User: My starting design is an antibody Fv against a DUF910 family protein from Brevibacillus. How does it sit?

Target: MKINPNEFDLKAFLHRFGLVIYTGDPEGDLLLIEDEIRELYELNVIDKEEFIEAMSALRSKRKAEGRE

Starting design: VH: QVQLQESGPGLVKPSETLSLTCTVSGGSISSAGSVWGWIRQPPGKGLEWIGSIYASEITKYNPSLKSRVTISVDTSKNQFSLKMNSMTAADTAVYYCARSGRQRDSDGTIYVFGPFGYWGQGTLVTVSS VL: QSALTQPPSVSGAPGQRVAISCTGSSANIGASNNVHWYQQLPRTAPKLLIYGNSNRDSGVPDRFSGSQSGTSASLVITGLQPEDEADYFCQSYDSSLRAYVFGTGTKVTVL

This is the structural model for those sequences.
Amino acid sequence: MKINPNEFDLKAFLHRFGLVIYTGDPEGDLLLIEDEIRELYELNVIDKEEFIEAMSALRSKRKAEGRE
Amino acid sequence: QVQLQESGPGLVKPSETLSLTCTVSGGSISSAGSVWGWIRQPPGKGLEWIGSIYASEITKYNPSLKSRVTISVDTSKNQFSLKMNSMTAADTAVYYCARSGRQRDSDGTIYVFGPFGYWGQGTLVTVSS
Amino acid sequence: QSALTQPPSVSGAPGQRVAISCTGSSANIGASNNVHWYQQLPRTAPKLLIYGNSNRDSGVPDRFSGSQSGTSASLVITGLQPEDEADYFCQSYDSSLRAYVFGTGTKVTVL
Repeated sequence: MKINPNEFDLKAFLHRFGLVIYTGDPEGDLLLIEDEIRELYELNVIDKEEFIEAMSALRSKRKAEGRE
Repeated sequence: QVQLQESGPGLVKPSETLSLTCTVSGGSISSAGSVWGWIRQPPGKGLEWIGSIYASEITKYNPSLKSRVTISVDTSKNQFSLKMNSMTAADTAVYYCARSGRQRDSDGTIYVFGPFGYWGQGTLVTVSS
Repeated sequence: QSALTQPPSVSGAPGQRVAISCTGSSANIGASNNVHWYQQLPRTAPKLLIYGNSNRDSGVPDRFSGSQSGTSASLVITGLQPEDEADYFCQSYDSSLRAYVFGTGTKVTVL
């Protein structure tokens, strides 16, 4: 399985905003991450381009989890 | 802070539906990064996860119970609820509501961890004719 | 059925060290799914003690420590105190069942 080398680093992105999410459920963690990203955008902490990149990375990780 | 309190009937007849509510205080049920859960414990026995609901209102259920469980949120009352159909004596247990853990480190980093960081006091539900 | 196995009981005198094992499988602890530990005092709700394998929750004394290796986890209590007498449960996520699973529980007795 190959990862696109230009893939947005979602973990580093969240950590930049001081957010670390570990519930122990990989699919559940992605739901919490999406919730946090939407909050950051709604509060204007991130712009639309950052939001689109983060959501795209999240969709890609969710697709990978669903193949299990 | 965040405090959770279960409420509902302590006695349910066989084949009927259990309806429990968890009232949240000291925080909003709509807070980002929250997952809200129901867990039960038969007297003298271990813990069983029933299901959880995320702020997005997406639910996850224990597969062994999924066919008869519904979890929902009422944001206007700051509550979430459990409905469980077709109750039997085997469902007699203490029922707990819970919330994911959240902790701020000294450097300001916020950790969201473990699905069951805060627990209610629990409510005993007996299934008896 | 429980997916995580713990010894039914362990005991120690005050000041001693006790360890509680939590044995799982490749579908839960062995899938790198974090292990959490809960303390349940008699007639009370469980309380989070350790999260993410080894992190102590706020207010938990440093005599409690957790670790994970392979498909198993361990909770260690050093300097055992009378107030540590309780039931202890491990918990993880099982990727095969797609469910949170708890350990069978361990009663710690302080002699």

Model: The structures are computed, and every binding outcome is a prediction from a modelled interface rather than a measurement. Numbering is sequential along each chain.

In CDR-H3, VH Ile110, Val112 and Gly114 pair backbones with the target's Gly18–Tyr22 stretch, which includes a short strand. VH Tyr54 and Ile58 rest on a target helix around Leu31, while VL covers the target's Thr23–Asp25 loop. VH Lys60, VH Arg102 and VL Arg98 form salt bridges among target Asp25, Glu27 and Glu36.

User: Is a candidate with aspartate in place of VH Ile110 and lysine in place of VH Tyr111 expected to keep, gain or lose binding?

Model: It is expected to gain a great deal, and both mutations carry forward. Where tyrosine leans on target Val20, VH Lys111 reaches target Leu19 and forms salt bridges with Glu36 and Glu39. It also takes over the backbone bonds to target Gly18 and Val20 from VH position 110, though VH Val112 and Gly114 lose their pairing bonds. Matching the acidic helix plausibly helps, but neither mutation is tested alone.

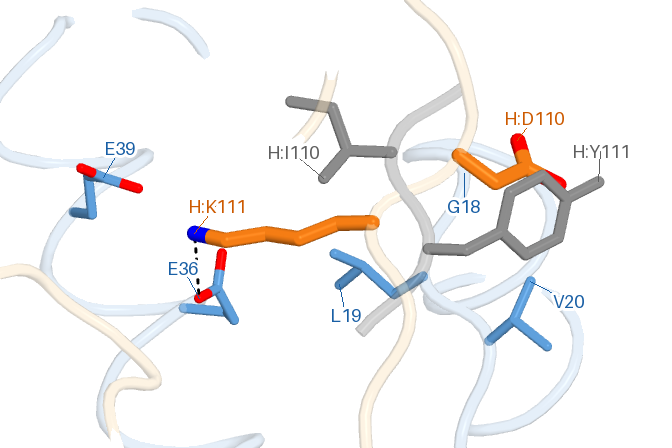
Aspartate and lysine in place of VH Ile110 and Tyr111, with old side chains gray, new ones orange, and target Gly18, Val20, Glu36 and Glu39 blue. Only one of the repeated predictions is pictured each time, with dashes for its possible hydrogen bonds; a bond that most other predictions lack is treated as absent in the text.

User: Is binding lost with threonine in place of VH Asp110, tyrosine in place of VH Lys111 and leucine in place of VH Gly114?

Model: Yes, predicted binding declines. The tyrosine still meets target Leu19 but lacks the lysine's backbone bonds and salt bridges, while the threonine and leucine only graze the target. VH Arg102 picks up target Glu36 and Glu39, apparently without making up the difference.

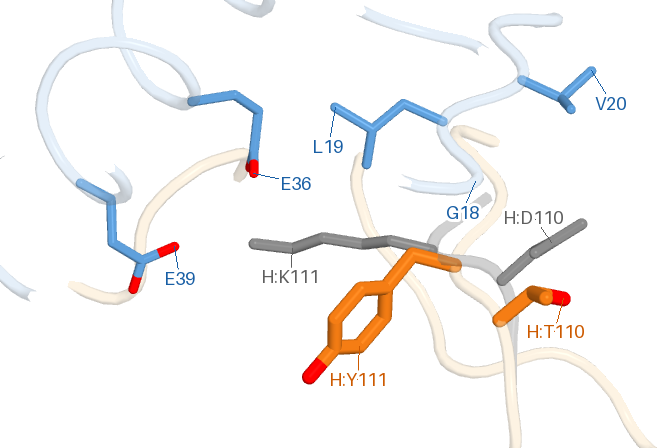
Threonine and tyrosine in place of VH Asp110 and Lys111, with target Gly18, Leu19, Glu36 and Glu39.

User: Is weaker binding expected with aspartate in place of VH Gly33 and phenylalanine in place of both VL Asn34 and Tyr100?

Model: Yes, far weaker binding is predicted, and no reliable pose emerges. The glycine's backbone bonds to target Asp35, so an acid there might be repelled. The VL mutations, near target Tyr22 and Asp25, could also contribute.

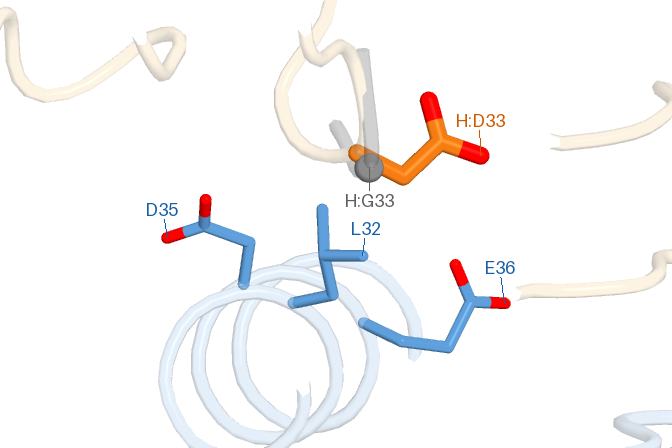
Aspartate in place of VH Gly33, with target Leu32, Asp35 and Glu36.

User: Are leucine in place of VH Tyr54 and alanine in place of VL Gly52 predicted to strengthen or weaken binding?

Model: They are predicted to weaken it sharply, leaving the pose uncertain. The CDR-H2 tyrosine lies across target Gly28, Leu31 and Leu32, a surface that may suit a flat ring better than a branched chain. The alanine also adds bulk near target Tyr22.

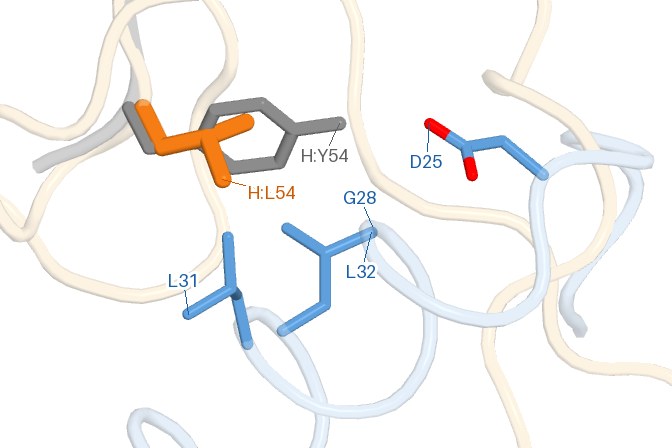
Leucine in place of VH Tyr54, overlaid on the earlier pose with target Gly28, Leu31 and Leu32.

User: Should leucine in place of VH Lys111 and glycine in place of VL Asn33 keep, gain or lose binding?

Model: This candidate is expected to lose binding. Leucine retains the backbone bonds and the contact with target Leu19, but cannot form salt bridges with Glu36 and Glu39. Since the asparagine only brushes target Gly24, the missing charge is the likelier cause.

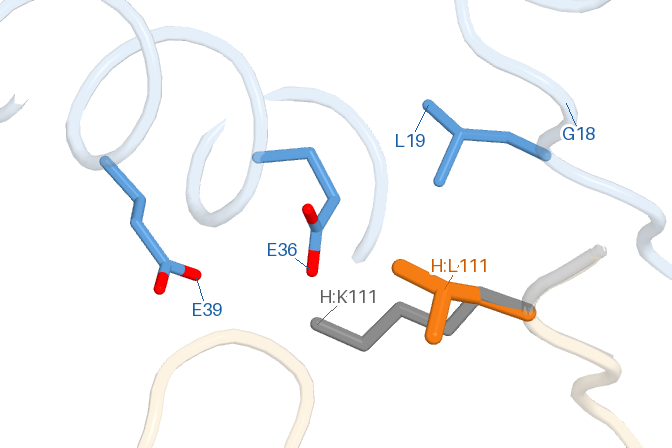
Leucine in place of VH Lys111, with target Leu19, Glu36 and Glu39.

User: Is binding lost with glutamine in place of VH Ala32, glutamate in place of VH Tyr54 and arginine in place of VL Tyr100?

Model: Yes, predicted binding falls steeply, with no dependable pose. The alanine sits against target Asp35 and Glu39, and the VL tyrosine skims Thr23 and Asp25. Trading the VH ring for an acid near an acidic surface looks unfavorable, but the effects cannot be separated.

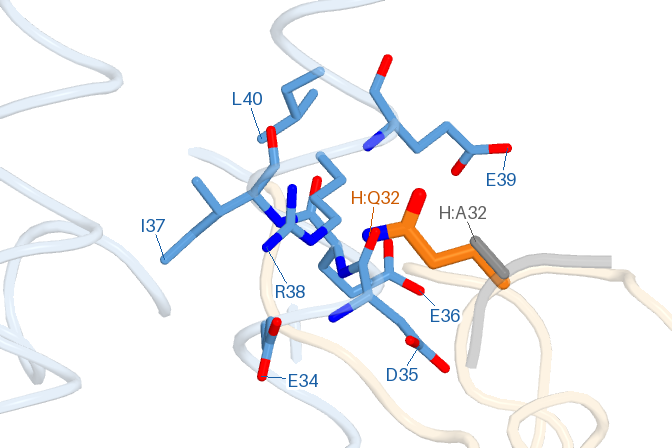
Glutamine in place of VH Ala32, overlaid on the earlier pose with target Asp35 and Glu39.

User: Would weaker binding be expected with asparagine in place of VH Ala32 alone?

Model: Yes, much weaker binding is expected. In this design, a larger polar side chain may not fit where the CDR-H1 alanine meets target Asp35 and Glu39, though there is no trustworthy pose to confirm that.

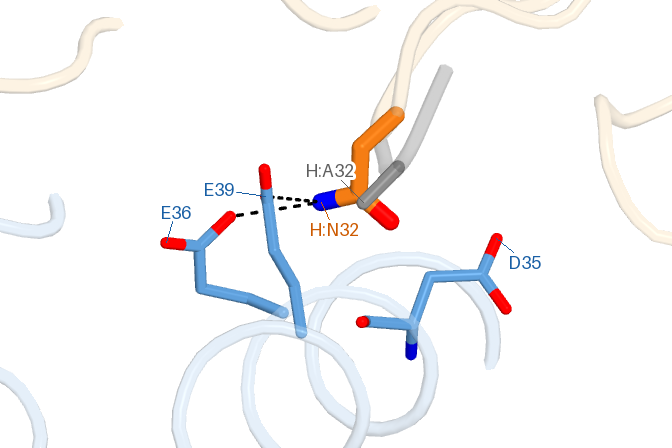
Asparagine in place of VH Ala32, with target Asp35, Glu36 and Glu39.

User: Is proline in place of VH Gly101 predicted to strengthen or weaken binding?

Model: It is predicted to weaken it greatly, and the complex cannot be placed reliably. This CDR-H3 glycine has no lasting target contact, so contacts offer no explanation. Proline restricts the backbone and might alter the loop's shape.

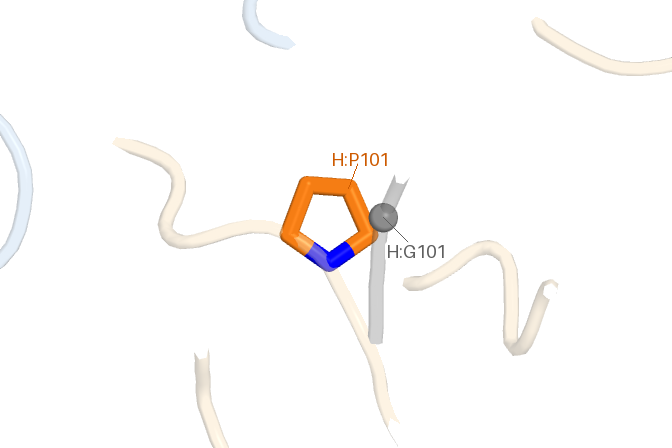
Proline in place of VH Gly101, overlaid on the earlier pose with no target residue close enough to draw.

User: Is arginine in place of VH Lys60 expected to keep, gain or lose binding?

Model: It is expected to keep it, so the best design so far stays unchanged. Either positive side chain bridges to target Asp25 and Glu27, which suggests that charge matters more than shape here.

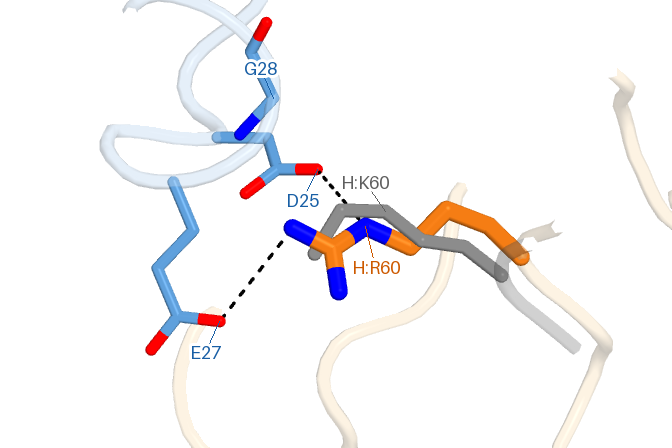
Arginine in place of VH Lys60, with target Asp25 and Glu27.

User: Is binding lost with leucine in place of VL Asn34?

Model: Yes, predicted binding declines. Both side chains touch target Tyr22 from CDR-L1, but with leucine, that tyrosine loses its packing against VL His36 and its hydrogen bond to VL Asn55. The hydrophobic replacement may unsettle this polar neighborhood.

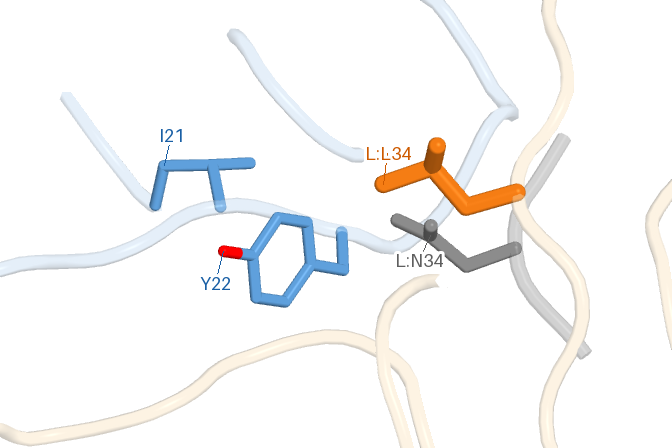
Leucine in place of VL Asn34, with target Ile21 and Tyr22.

User: Is weaker binding expected with leucine in place of VH Gly33 and isoleucine in place of VL Asn33?

Model: Yes, a large loss is predicted. The glycine's bond to target Asp35 gives way to leucine packing on Leu19 and Glu36, while VH Lys111 loses its bridge to target Glu39. The leucine may be crowding that lysine. The isoleucine lacks even the asparagine's faint contact with target Gly24.

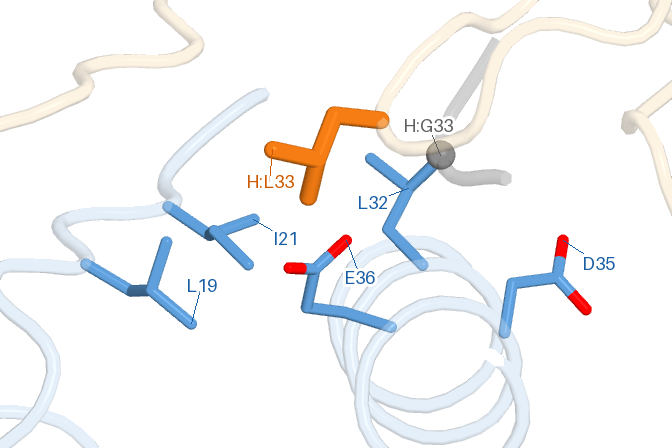
Leucine in place of VH Gly33, with target Leu19, Asp35 and Glu36.

User: Are serine in place of VH Tyr54, glutamate in place of VH Gly114 and phenylalanine in place of VL Tyr51 predicted to strengthen or weaken binding?

Model: They are predicted to weaken it severely, with no credible pose. The candidate removes the ring over target Leu31 and Leu32, adds an acid near Thr23 and deletes a framework hydroxyl near Tyr22. Losing the VH ring is again a suspect, though never an isolated one.

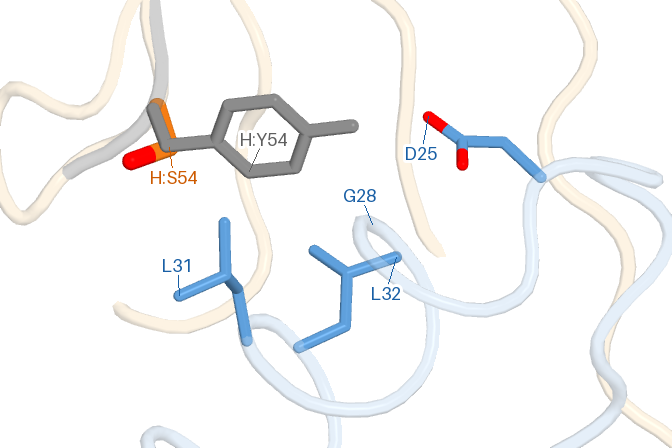
Serine in place of VH Tyr54, overlaid on the earlier pose with target Gly28, Leu31 and Leu32.

User: Should asparagine in place of VH Ala32, with arginine in place of both VH Lys60 and Gly114, keep, gain or lose binding?

Model: This candidate is expected to gain binding, and all three mutations carry forward. Where alanine only packs, VH Asn32 hydrogen-bonds to target Glu39. VH Arg60 keeps both salt bridges, VH Arg114 merely skims target Thr23, and VH Arg102 gains bridges to target Glu36 and Glu39. Alone, the asparagine is predicted to be very harmful and VH Arg60 neutral, so the benefit seems to depend on the combination.

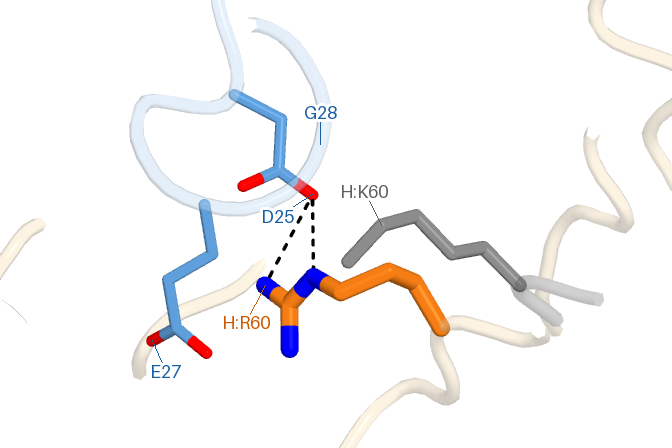
Arginine in place of VH Lys60, with target Asp25, Glu27 and Gly28.

User: Is binding lost with tyrosine in place of VL Asn55 and asparagine in place of VL Tyr100?

Model: Yes, predicted binding drops sharply. In the best design so far, VL Tyr100 lies along target Thr23, Gly24 and Asp25 and bonds to the Thr23 backbone. The shorter asparagine hardly reaches that loop, which probably outweighs the new tyrosine's packing against target Tyr22.

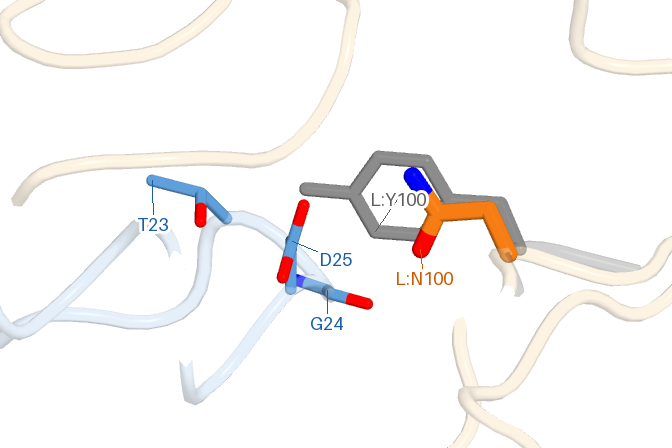
Asparagine in place of VL Tyr100, with target Thr23, Gly24 and Asp25.

User: Would weaker binding be expected with lysine in place of VH Arg102, serine in place of VH Arg114 and asparagine in place of VL Arg98?

Model: No, comparable binding is expected, and the mutations are not kept. Lysine preserves the bridges to target Glu36 and Glu39, and serine grazes Thr23 as arginine does. The VL bridge to target Glu27 disappears, suggesting that it is dispensable here.

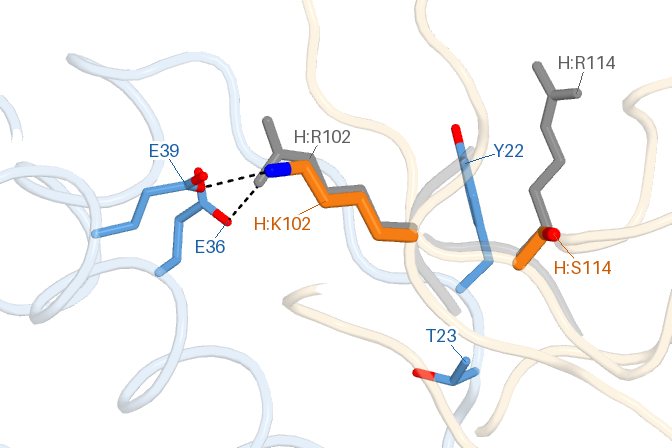
Lysine and serine in place of VH Arg102 and Arg114, with target Thr23, Glu36 and Glu39.

User: On the best design so far, is proline in place of VH Gly101 predicted to strengthen or weaken binding?

Model: It is predicted to strengthen it, and the proline is kept. It loses the glycine's slight touch on target Thr23, but VH Phe113 gains a backbone bond to that residue, and VH Asp110 settles against target Gly18 and Val20. Given its earlier predicted loss, proline may favor a loop shape that helps only alongside the intervening mutations.

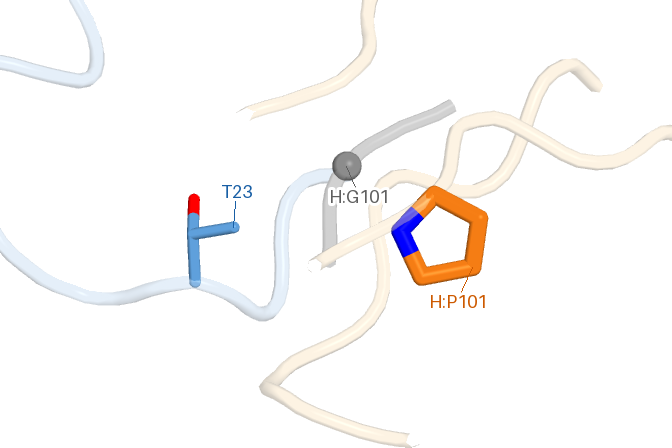
Proline in place of VH Gly101, with target Thr23.

User: Should arginine in place of VH Ser100, leucine in place of VH Lys111 and valine in place of VH Phe113 keep, gain or lose binding?

Model: A large loss is expected, and the pose shifts. The phenylalanine nestles among target Leu19, Ile21, Leu32 and Glu36, whereas valine meets only Thr23. Both it and the leucine lack their predecessors' backbone pairing, the lysine's salt bridges vanish, and the arginine scarcely reaches the target. CDR-H3 appears to lose its anchors.

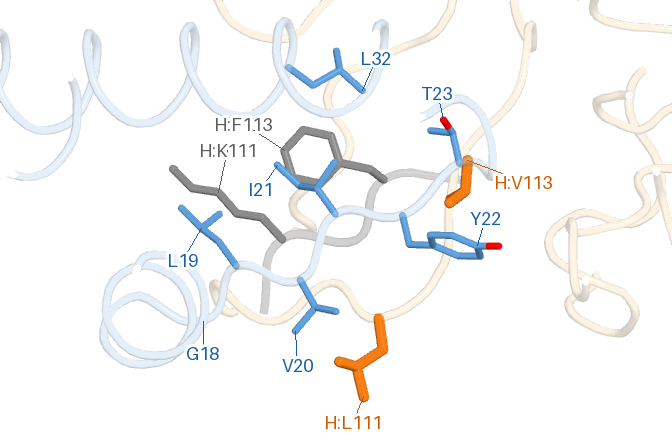
Valine and leucine in place of VH Phe113 and Lys111, with target Leu19, Val20, Ile21, Thr23 and Leu32.

User: Is binding lost with valine in place of VH Ile58 and asparagine in place of VL Gly52?

Model: Yes, predicted binding declines greatly. Local contacts do not explain it: valine still rests on target Leu31, and asparagine, like glycine, just brushes Tyr22. Elsewhere, VH Lys111 loses its backbone bond to target Val20 and its bridge to Glu36, hinting at an indirect effect.

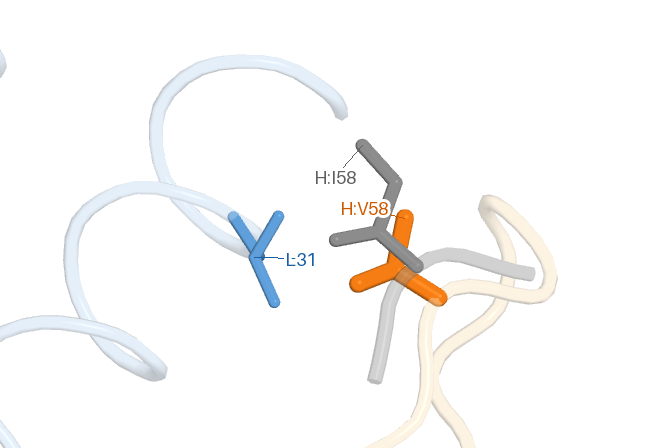
Valine in place of VH Ile58, with target Leu31.

User: Which design is best overall, and what does this target want?

Model: The best carries VH Asn32, Arg60, Pro101, Asp110, Lys111 and Arg114, with VL unchanged. It is predicted to bind far better than the start, with a confidently modelled interface.

Final design: VH: QVQLQESGPGLVKPSETLSLTCTVSGGSISSNGSVWGWIRQPPGKGLEWIGSIYASEITRYNPSLKSRVTISVDTSKNQFSLKMNSMTAADTAVYYCARSPRQRDSDGTDKVFRPFGYWGQGTLVTVSS VL: QSALTQPPSVSGAPGQRVAISCTGSSANIGASNNVHWYQQLPRTAPKLLIYGNSNRDSGVPDRFSGSQSGTSASLVITGLQPEDEADYFCQSYDSSLRAYVFGTGTKVTVL

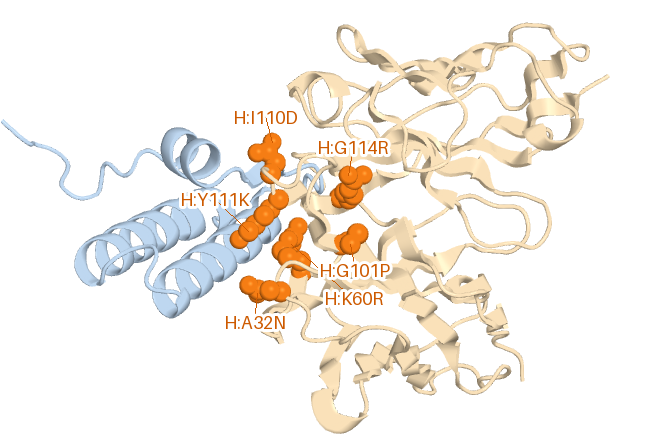
The whole final complex, with the target pale blue, the binder pale orange and the side chains that differ from the start as orange spheres.

The predictions favor a CDR-H3 that pairs backbones with the target's Gly18–Thr23 stretch through VH Lys111 and Phe113, with the phenylalanine ring filling the hydrophobic patch between strand and helix. They favor positive side chains at VH 102 and 111, facing target Glu36 and Glu39, and at VH 60, facing target Asp25 and Glu27. Lysine or arginine appears to serve at VH 60 and 102.

They also favor keeping VH Tyr54 and Ile58 on the helix, VL Tyr100 along the target loop and polar VL Asn34 beside target Tyr22. They disfavor shrinking those rings, removing the charge at VH 111, or adding bulk or an acid at VH Gly33, although much of that evidence comes from combined mutations. VH Asn32 and Pro101 are favored only in context, so neither should be expected to help on its own.